# A nanobody against a MerR family regulator

The target is a MerR family regulatory protein from Pseudonocardia, possibly a single domain of it: MTERPLLTASELAKATGLSVRTIQRYRSMGKLTPETVTPGGQARYNFDKAKRELDALAREARERHGG

The starting binder is a nanobody, numbered sequentially rather than by an antibody scheme: QVQLQESGGGLVQAGGSLRLSCAASGNVSSIDYMGWYRQAPGKEREFVASILGGIITDYADSVKGRFTISRDNAKNTVYLQMNSLKPEDTAVYYCAVGEFDYRSGGFVLGYWGQGTQVTVSS

Folding the sequences together gives this model.
């Protein structure tokens, strides 16, 4: 288990170059999975897991358009 | 609505390098996914590389290790650095941008550039 801190949606957006709105949209559609959710409903992300899920989403686009 | 303009193509010797650029204009705040595709004469258009956000990249096996995609969000510009070029890389290179389609759960490539010719001589 890593000891690195989990990221907020804003921190993940900054690290990936996506907007916060996009991060939250991908979460709501099940394309991005929080590691934990606070009692207030705020998502927290593991960067490596989130990166792998985003990689998979991008690969899906490639497969639909020739690849 | 998005307009795409490719540049940077040309003639180069095998083993050489080129850098392609694709500048996006219009409603660019919604662009998540940008990619490069290529089509050689008599062949189907094929995937080359893509970038989602700023760091989520993917590459065709044939270009992995030789090509690098990157993005300048401040300029809404995507780049393709092509090193160690081979004659089989000769093609028209197209920039494309995708929008996320909630119905399909993936990206739809709704906007394409006009293409830029890359010719690699042996």

The site is mostly helical. One part runs from target Ala15 through a short loop to Arg25, Tyr26 and Met29, and another from target Phe47 to His65. The binder's CDR1 and CDR3 loops reach both parts, CDR2 lies against target Thr16, Leu18 and Leu54, and the framework meets target Arg62 and His65. Below, residues belong to the binder unless marked as the target's.

All structures and changes in binding described here are computed predictions, not experimental observations.

## Gly53→His/Gly106→Trp

Gly53 in CDR2 grazes target Thr16, Gly17 and Leu18, while Gly106 in CDR3 has no lasting contact. The design ranks far lower than the start and cannot be placed reliably on the target. Histidine may crowd the target loop, although either swap could be responsible.

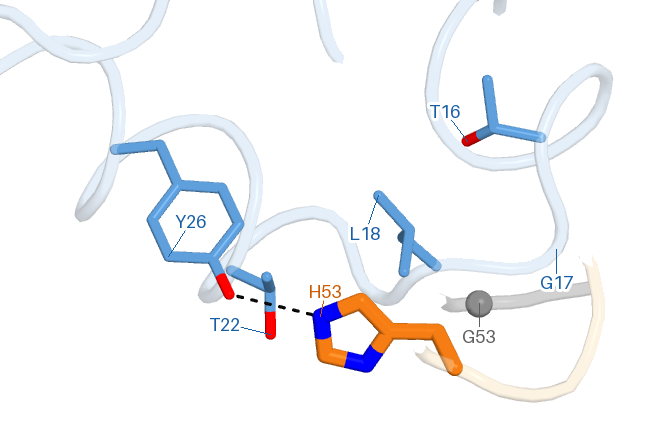
Gly53→His near target Thr16, Gly17 and Leu18, with the old residue gray, the new one orange and the target's residues blue. Each close-up shows one of several predicted models, with close polar atoms joined by dashes; a bond that most other predictions lack is treated as absent in the text.

## Ile55→Asn/Gly106→Ser

Ile55 in CDR2 rests against target Thr16, Phe47 and Lys51; Gly106 has no steady partner. Predicted affinity is about unchanged, and neither swap is kept. Asn55 retains target Thr16 and hydrogen-bonds to the target Ala15 backbone. Ser106 bonds to target Arg64, and the Leu109 backbone to target His65. These polar contacts may offset the lost packing.

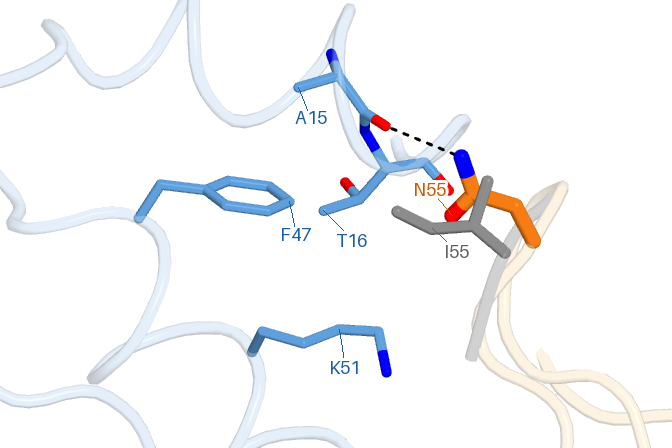
Ile55→Asn beside target Ala15, Thr16, Phe47 and Lys51.

## Tyr59→Phe

Tyr59 in CDR2 hydrogen-bonds through its backbone to target Arg62. The design ranks level with the start and is set aside. Phe59 makes the same bond, so the missing hydroxyl probably matters little.

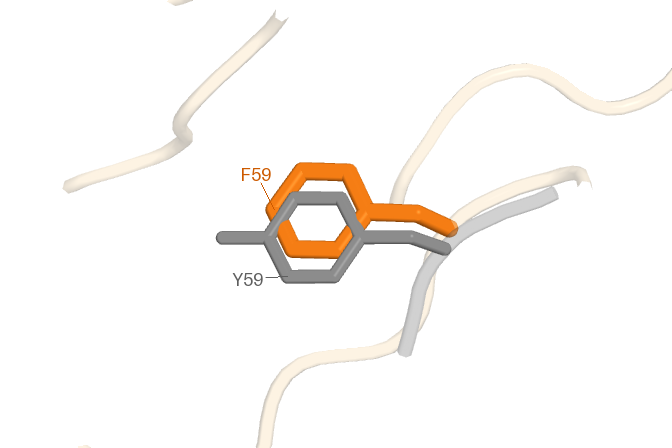
Tyr59→Phe, with no target residue close enough to draw.

## Gly53→Asn/Gly106→Arg

Gly53 lies lightly against target Thr16 to Leu18, and Gly106 is unengaged. This design comes out far behind in the prediction, with no dependable binding geometry. A second setback with different side chains suggests that at least one position needs a small residue, without showing which.

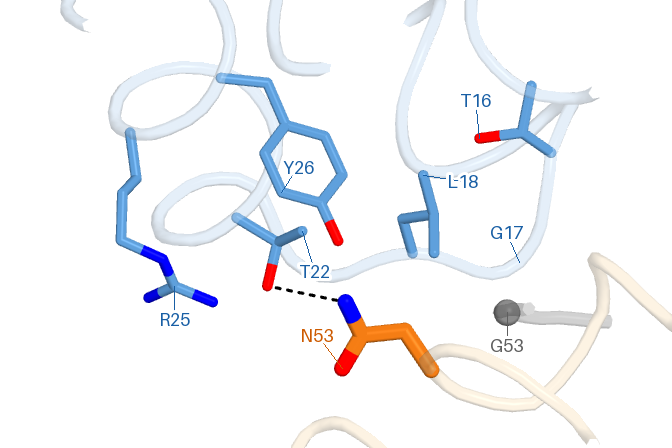
Gly53→Asn near target Thr16, Gly17, Leu18 and Thr22.

## Gly54→Arg/Tyr59→Trp

Both CDR2 residues hydrogen-bond through their backbones, Gly54 to the target Thr16 backbone and Tyr59 to target Arg62. The ranking hardly moves, and the start remains the best design so far. Both bonds survive the larger side chains. Arg54 adds bonds to the backbone of target Lys14 and Ala15, but Asp32 loses its salt bridge to target Arg25, perhaps cancelling the benefit.

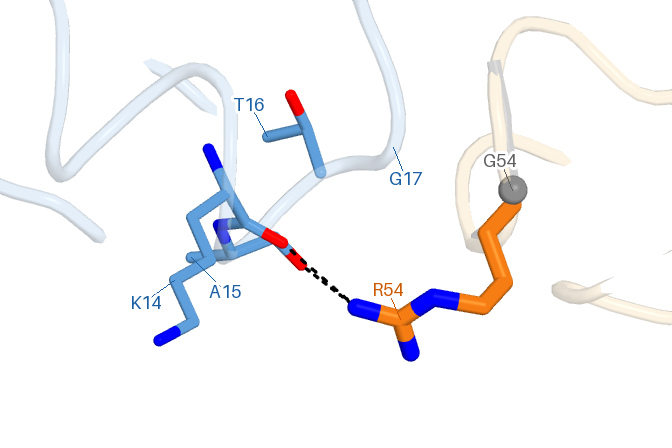
Gly54→Arg beside target Lys14, Ala15, Thr16 and Gly17.

## Gly106→Ala

Gly106, which has no regular contact, gains a methyl group. Predicted affinity holds steady, and the swap is dropped. Ala106 touches target Arg64, so a small side chain fits here but apparently adds little.

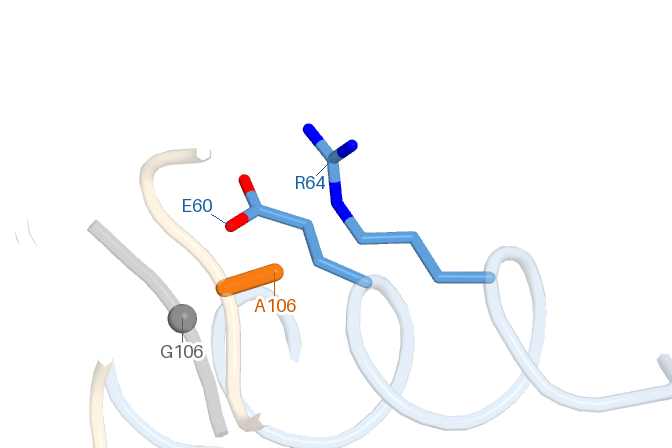
Gly106→Ala near target Glu60 and Arg64.

## Ile55→Tyr

An aromatic ring replaces the isoleucine lying against target Thr16, Phe47 and Lys51. The design ranks alongside the start, which is retained. Tyr55 settles against target Ala15, Thr16 and Gly17, bonding backbone to backbone with that threonine. The Phe107 and Leu109 backbones gain bonds to target Arg64 and His65. One set of contacts seems to replace another of similar worth.

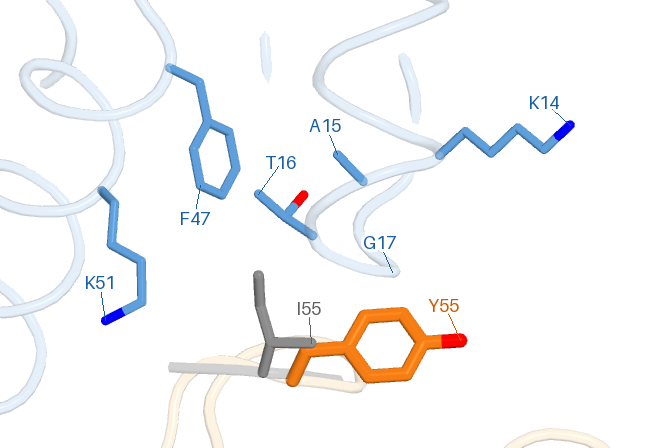
Ile55→Tyr among target Ala15, Thr16, Gly17, Phe47 and Lys51.

## Asp32→Asn/Ile55→Leu

Asp32 in CDR1 touches target Leu18, hydrogen-bonds to target Thr22 and Tyr26, and pairs with target Arg25. Ile55 meets target Thr16, Phe47 and Lys51. Predicted affinity falls steeply, and no trustworthy complex emerges. Since position 55 tolerates asparagine and tyrosine, the lost negative charge is the likelier cause, though it is not tested alone.

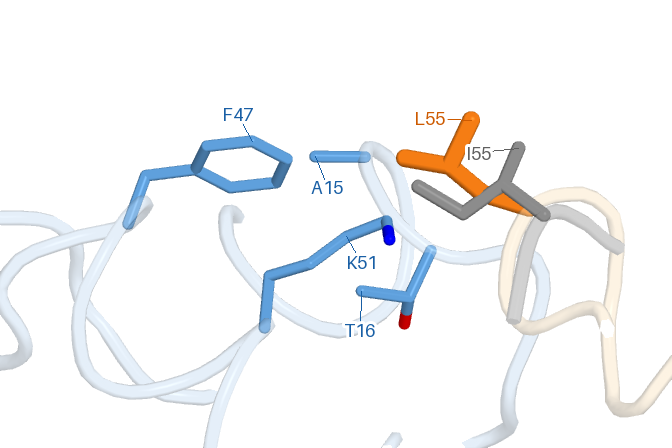
Ile55→Leu beside target Ala15, Thr16, Phe47 and Lys51.

## Ile56→Ser/Ser104→Trp

Ile56 in CDR2 sits against target Thr16, Leu54 and Asp55, while Ser104 in CDR3 just reaches target Arg64. The design ranks worse than the start. Ser56 keeps only target Asp55, now with a hydrogen bond, and Trp104 leans on target Arg64. Lost nonpolar packing at position 56 plausibly outweighs these gains, but the tryptophan may share the blame.

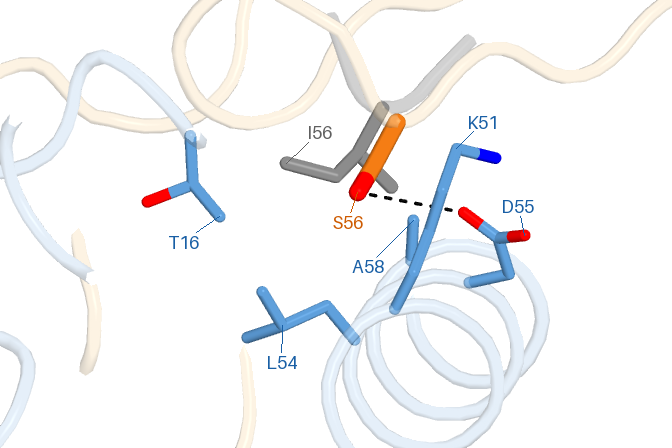
Ile56→Ser near target Thr16, Leu54 and Asp55.

## Tyr33→Pro/Leu109→Ser

Tyr33 in CDR1 covers target Ala58 and Ala61, and Leu109 in CDR3 lies against target His65. The pair ranks far worse, leaving the binder's placement uncertain. Both swaps remove surface that meets the target helix, and proline may also distort CDR1.

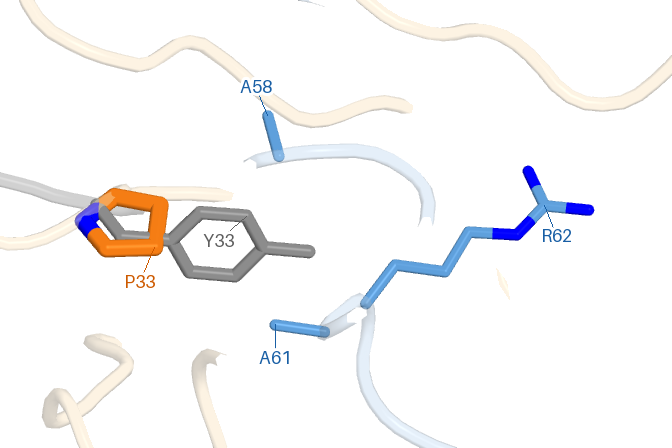
Tyr33→Pro facing target Ala58, Ala61 and Arg62.

## Tyr102→Asp/Ser104→Leu

In CDR3, Tyr102 rests on target Met29 and Ser104 brushes target Arg64. Predicted affinity rises, making this the best design so far, and both swaps are carried forward.

Asp102 forms a salt bridge with target Arg25 as Asp32 gives up its own, while Leu104 still only skims target Arg64. The Phe107 and Leu109 backbones gain bonds to target Arg64 and His65, and Phe107 leaves target Ala61. The relocated charge pair may seat CDR3 better, although neither swap is isolated.

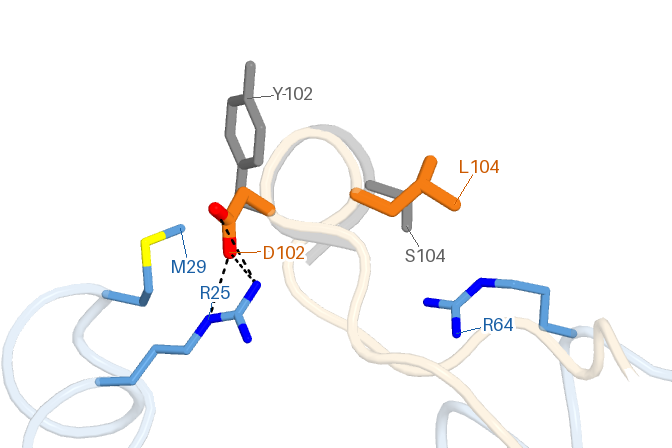
Tyr102→Asp/Ser104→Leu with target Arg25, Met29 and Arg64.

## Ile56→Tyr

Ile56 contacts target Thr16, Leu54 and Asp55. With tyrosine here, the design ranks far below the best design so far. Tyr56 keeps those partners and adds target Lys51, while Asp32 gains bonds to target Ser19. However, Tyr33 loses target Ala58, Leu52 loses target Leu54, and Ile55 loses target Phe47. The larger ring probably wedges its neighbors away from the surface.

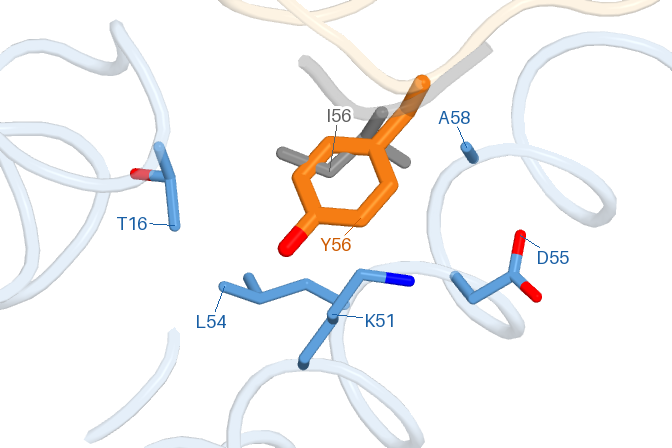
Ile56→Tyr among target Thr16, Lys51, Leu54 and Asp55.

## Leu52→Glu/Gly53→Glu

Leu52 in CDR2 nestles among target Leu18, Leu54 and Ala58, with Gly53 skirting the target loop. Predicted affinity falls sharply, and the binder finds no reliable position. Burying carboxylates against a nonpolar patch is likely to be costly. Every design that replaces Gly53 has also fared badly, though always with a second swap.

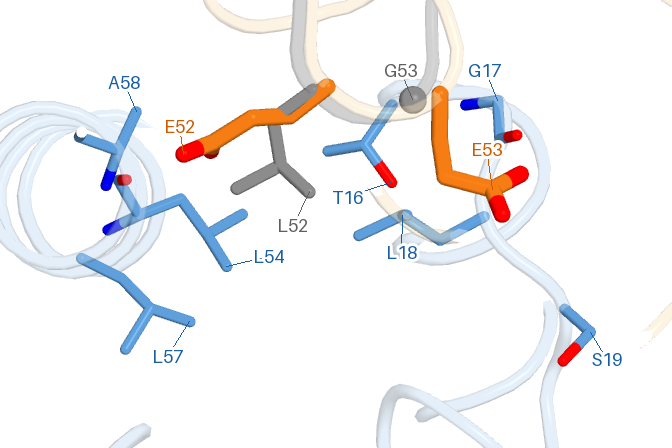
Leu52→Glu/Gly53→Glu laid onto the earlier design's pose, near target Thr16, Leu18, Leu54 and Ala58.

## Leu104→Pro

Leu104 makes only glancing contact with target Arg64. Proline comes out behind in the prediction, so leucine stays. Pro104 has no steady partner, and Arg103 now lies close to the like charge of target Arg64. Tyr33 loses target Ala58, although Ile56 and Phe107 gain packing. Proline may reshape the loop and bring the repelling arginines together.

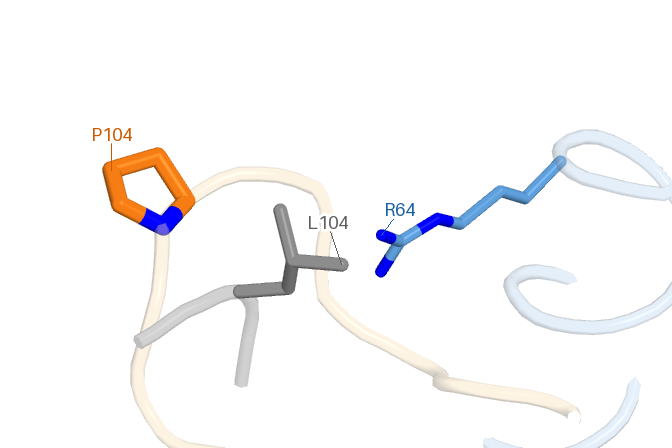
Leu104→Pro near target Arg64.

## Gly54→Val/Val108→Ile

Gly54 bonds to the target Thr16 backbone, and Val108 in CDR3 grazes target His65. The design ranks about the same, and neither swap is adopted. Val54 preserves the bond and touches target Gly17, while Ile108 remains peripheral. As with arginine, position 54 seems to contribute mainly through its backbone.

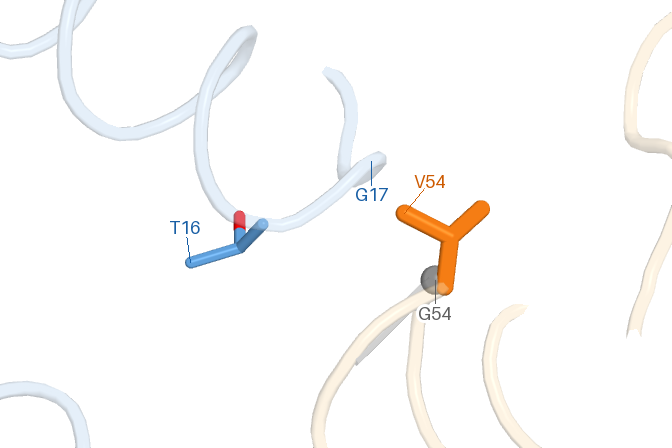
Gly54→Val beside target Thr16 and Gly17.

## Asp32→Glu/Gly110→Thr

Asp32 now touches target Leu18 and Thr22 and hydrogen-bonds to target Thr22 and Tyr26. Gly110 in CDR3 has no stable contact. The design ranks higher and becomes the best design so far.

Glu32 keeps target Leu18 and Thr22 but exchanges target Tyr26 for bonds to the side chain and backbone of target Ser19. Packing shifts too: Phe107 moves from target Tyr26 to Thr22, Ile56 gains target Lys51, and Tyr33 and Leu52 lose target Ala58 and Leu54, respectively. Glutamate's longer reach is a plausible explanation, but Thr110, though unengaged, could act indirectly.

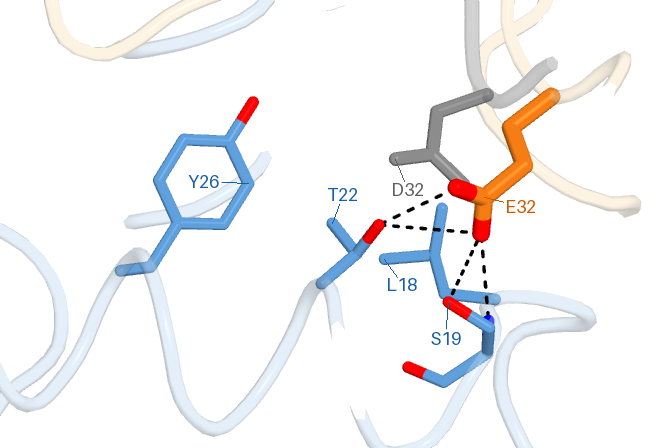
Asp32→Glu with target Leu18, Ser19, Thr22 and Tyr26.

## Ile55→Trp/Leu104→Gln

Ile55 lies against target Thr16, Phe47 and Lys51, and Leu104 brushes target Lys31 and Arg64. Predicted affinity falls, and both swaps are discarded. Trp55 keeps its partners and bonds to the target Ala15 backbone. Gln104 engages target Arg64 by packing and a backbone bond, and Asp102 gains target Met29. These added contacts do not explain the decline.

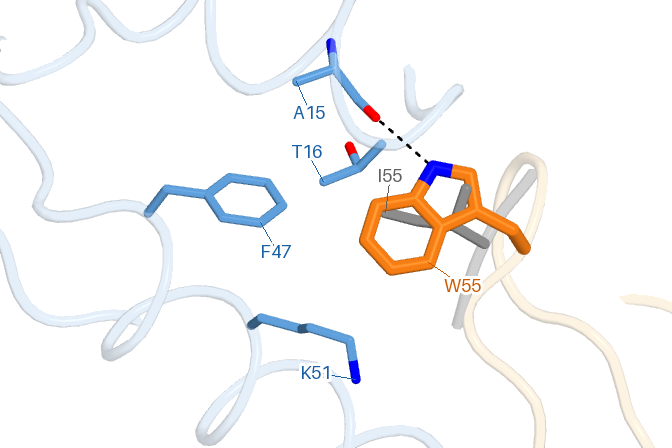
Ile55→Trp beside target Ala15, Thr16, Phe47 and Lys51.

## Asp101→Ser

Asp101 in CDR3 has no persistent contact with the target. Serine comes out ahead in the prediction and is kept. Ser101 is equally unengaged, but Leu104 now rests against target Arg64. The effect is presumably indirect, perhaps through a change in loop shape.

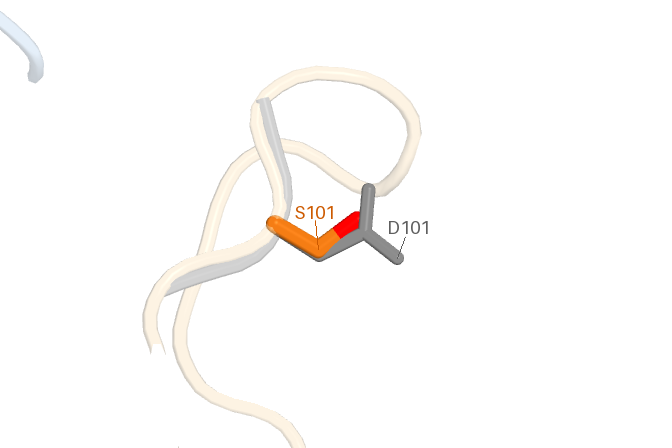
Asp101→Ser, with no target residue near enough to show.

## What the target asks of a binder

The best design overall carries Asp32→Glu/Asp101→Ser/Tyr102→Asp/Ser104→Leu/Gly110→Thr and ranks far higher than the start, with a confidently predicted interface.

Its sequence is: QVQLQESGGGLVQAGGSLRLSCAASGNVSSIEYMGWYRQAPGKEREFVASILGGIITDYADSVKGRFTISRDNAKNTVYLQMNSLKPEDTAVYYCAVGEFSDRLGGFVLTYWGQGTQVTVSS

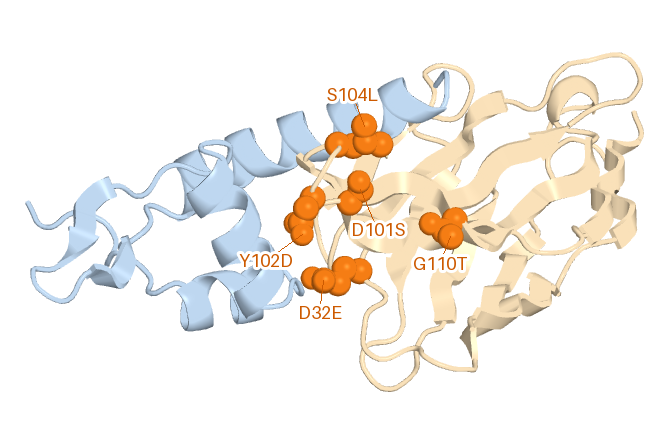
The whole final complex, with the target pale blue, the binder pale orange and the side chains that differ from the start as orange spheres.

The predictions favor a nonpolar CDR2 center flanked by acidic side chains. Leu52 covers target Leu18 and Ala58, while Ile55 and Ile56 fit against target Thr16 and the helix bearing target Lys51. Position 56 appears to need a medium-sized aliphatic residue, whereas position 55 is more tolerant. Around them, Glu32 bonds to target Ser19 and Thr22, Asp102 pairs with target Arg25, and Asp58 pairs with target Arg62.

Aromatic residues extend the modelled packing: Tyr33 on target Ala61, Phe47 on target Arg62, and Phe100 and Phe107 on the helix bearing target Thr22. Leu104, Val108 and Leu109 cover target Arg64 and His65, supported by backbone bonds from positions 107 and 109. Positions 54 and 59 also bond through their backbones and accept varied side chains, and serine is preferred to aspartate at 101.

The predictions disfavor tyrosine at 56 and proline at 104. Less certainly, because the swaps come in pairs, they argue against enlarging Gly53, charging Leu52, neutralizing position 32, or stripping the packing from Tyr33 and Leu109. Extra contacts alone do not reliably raise predicted affinity, so each swap is best judged by its effect on the neighboring residues as well.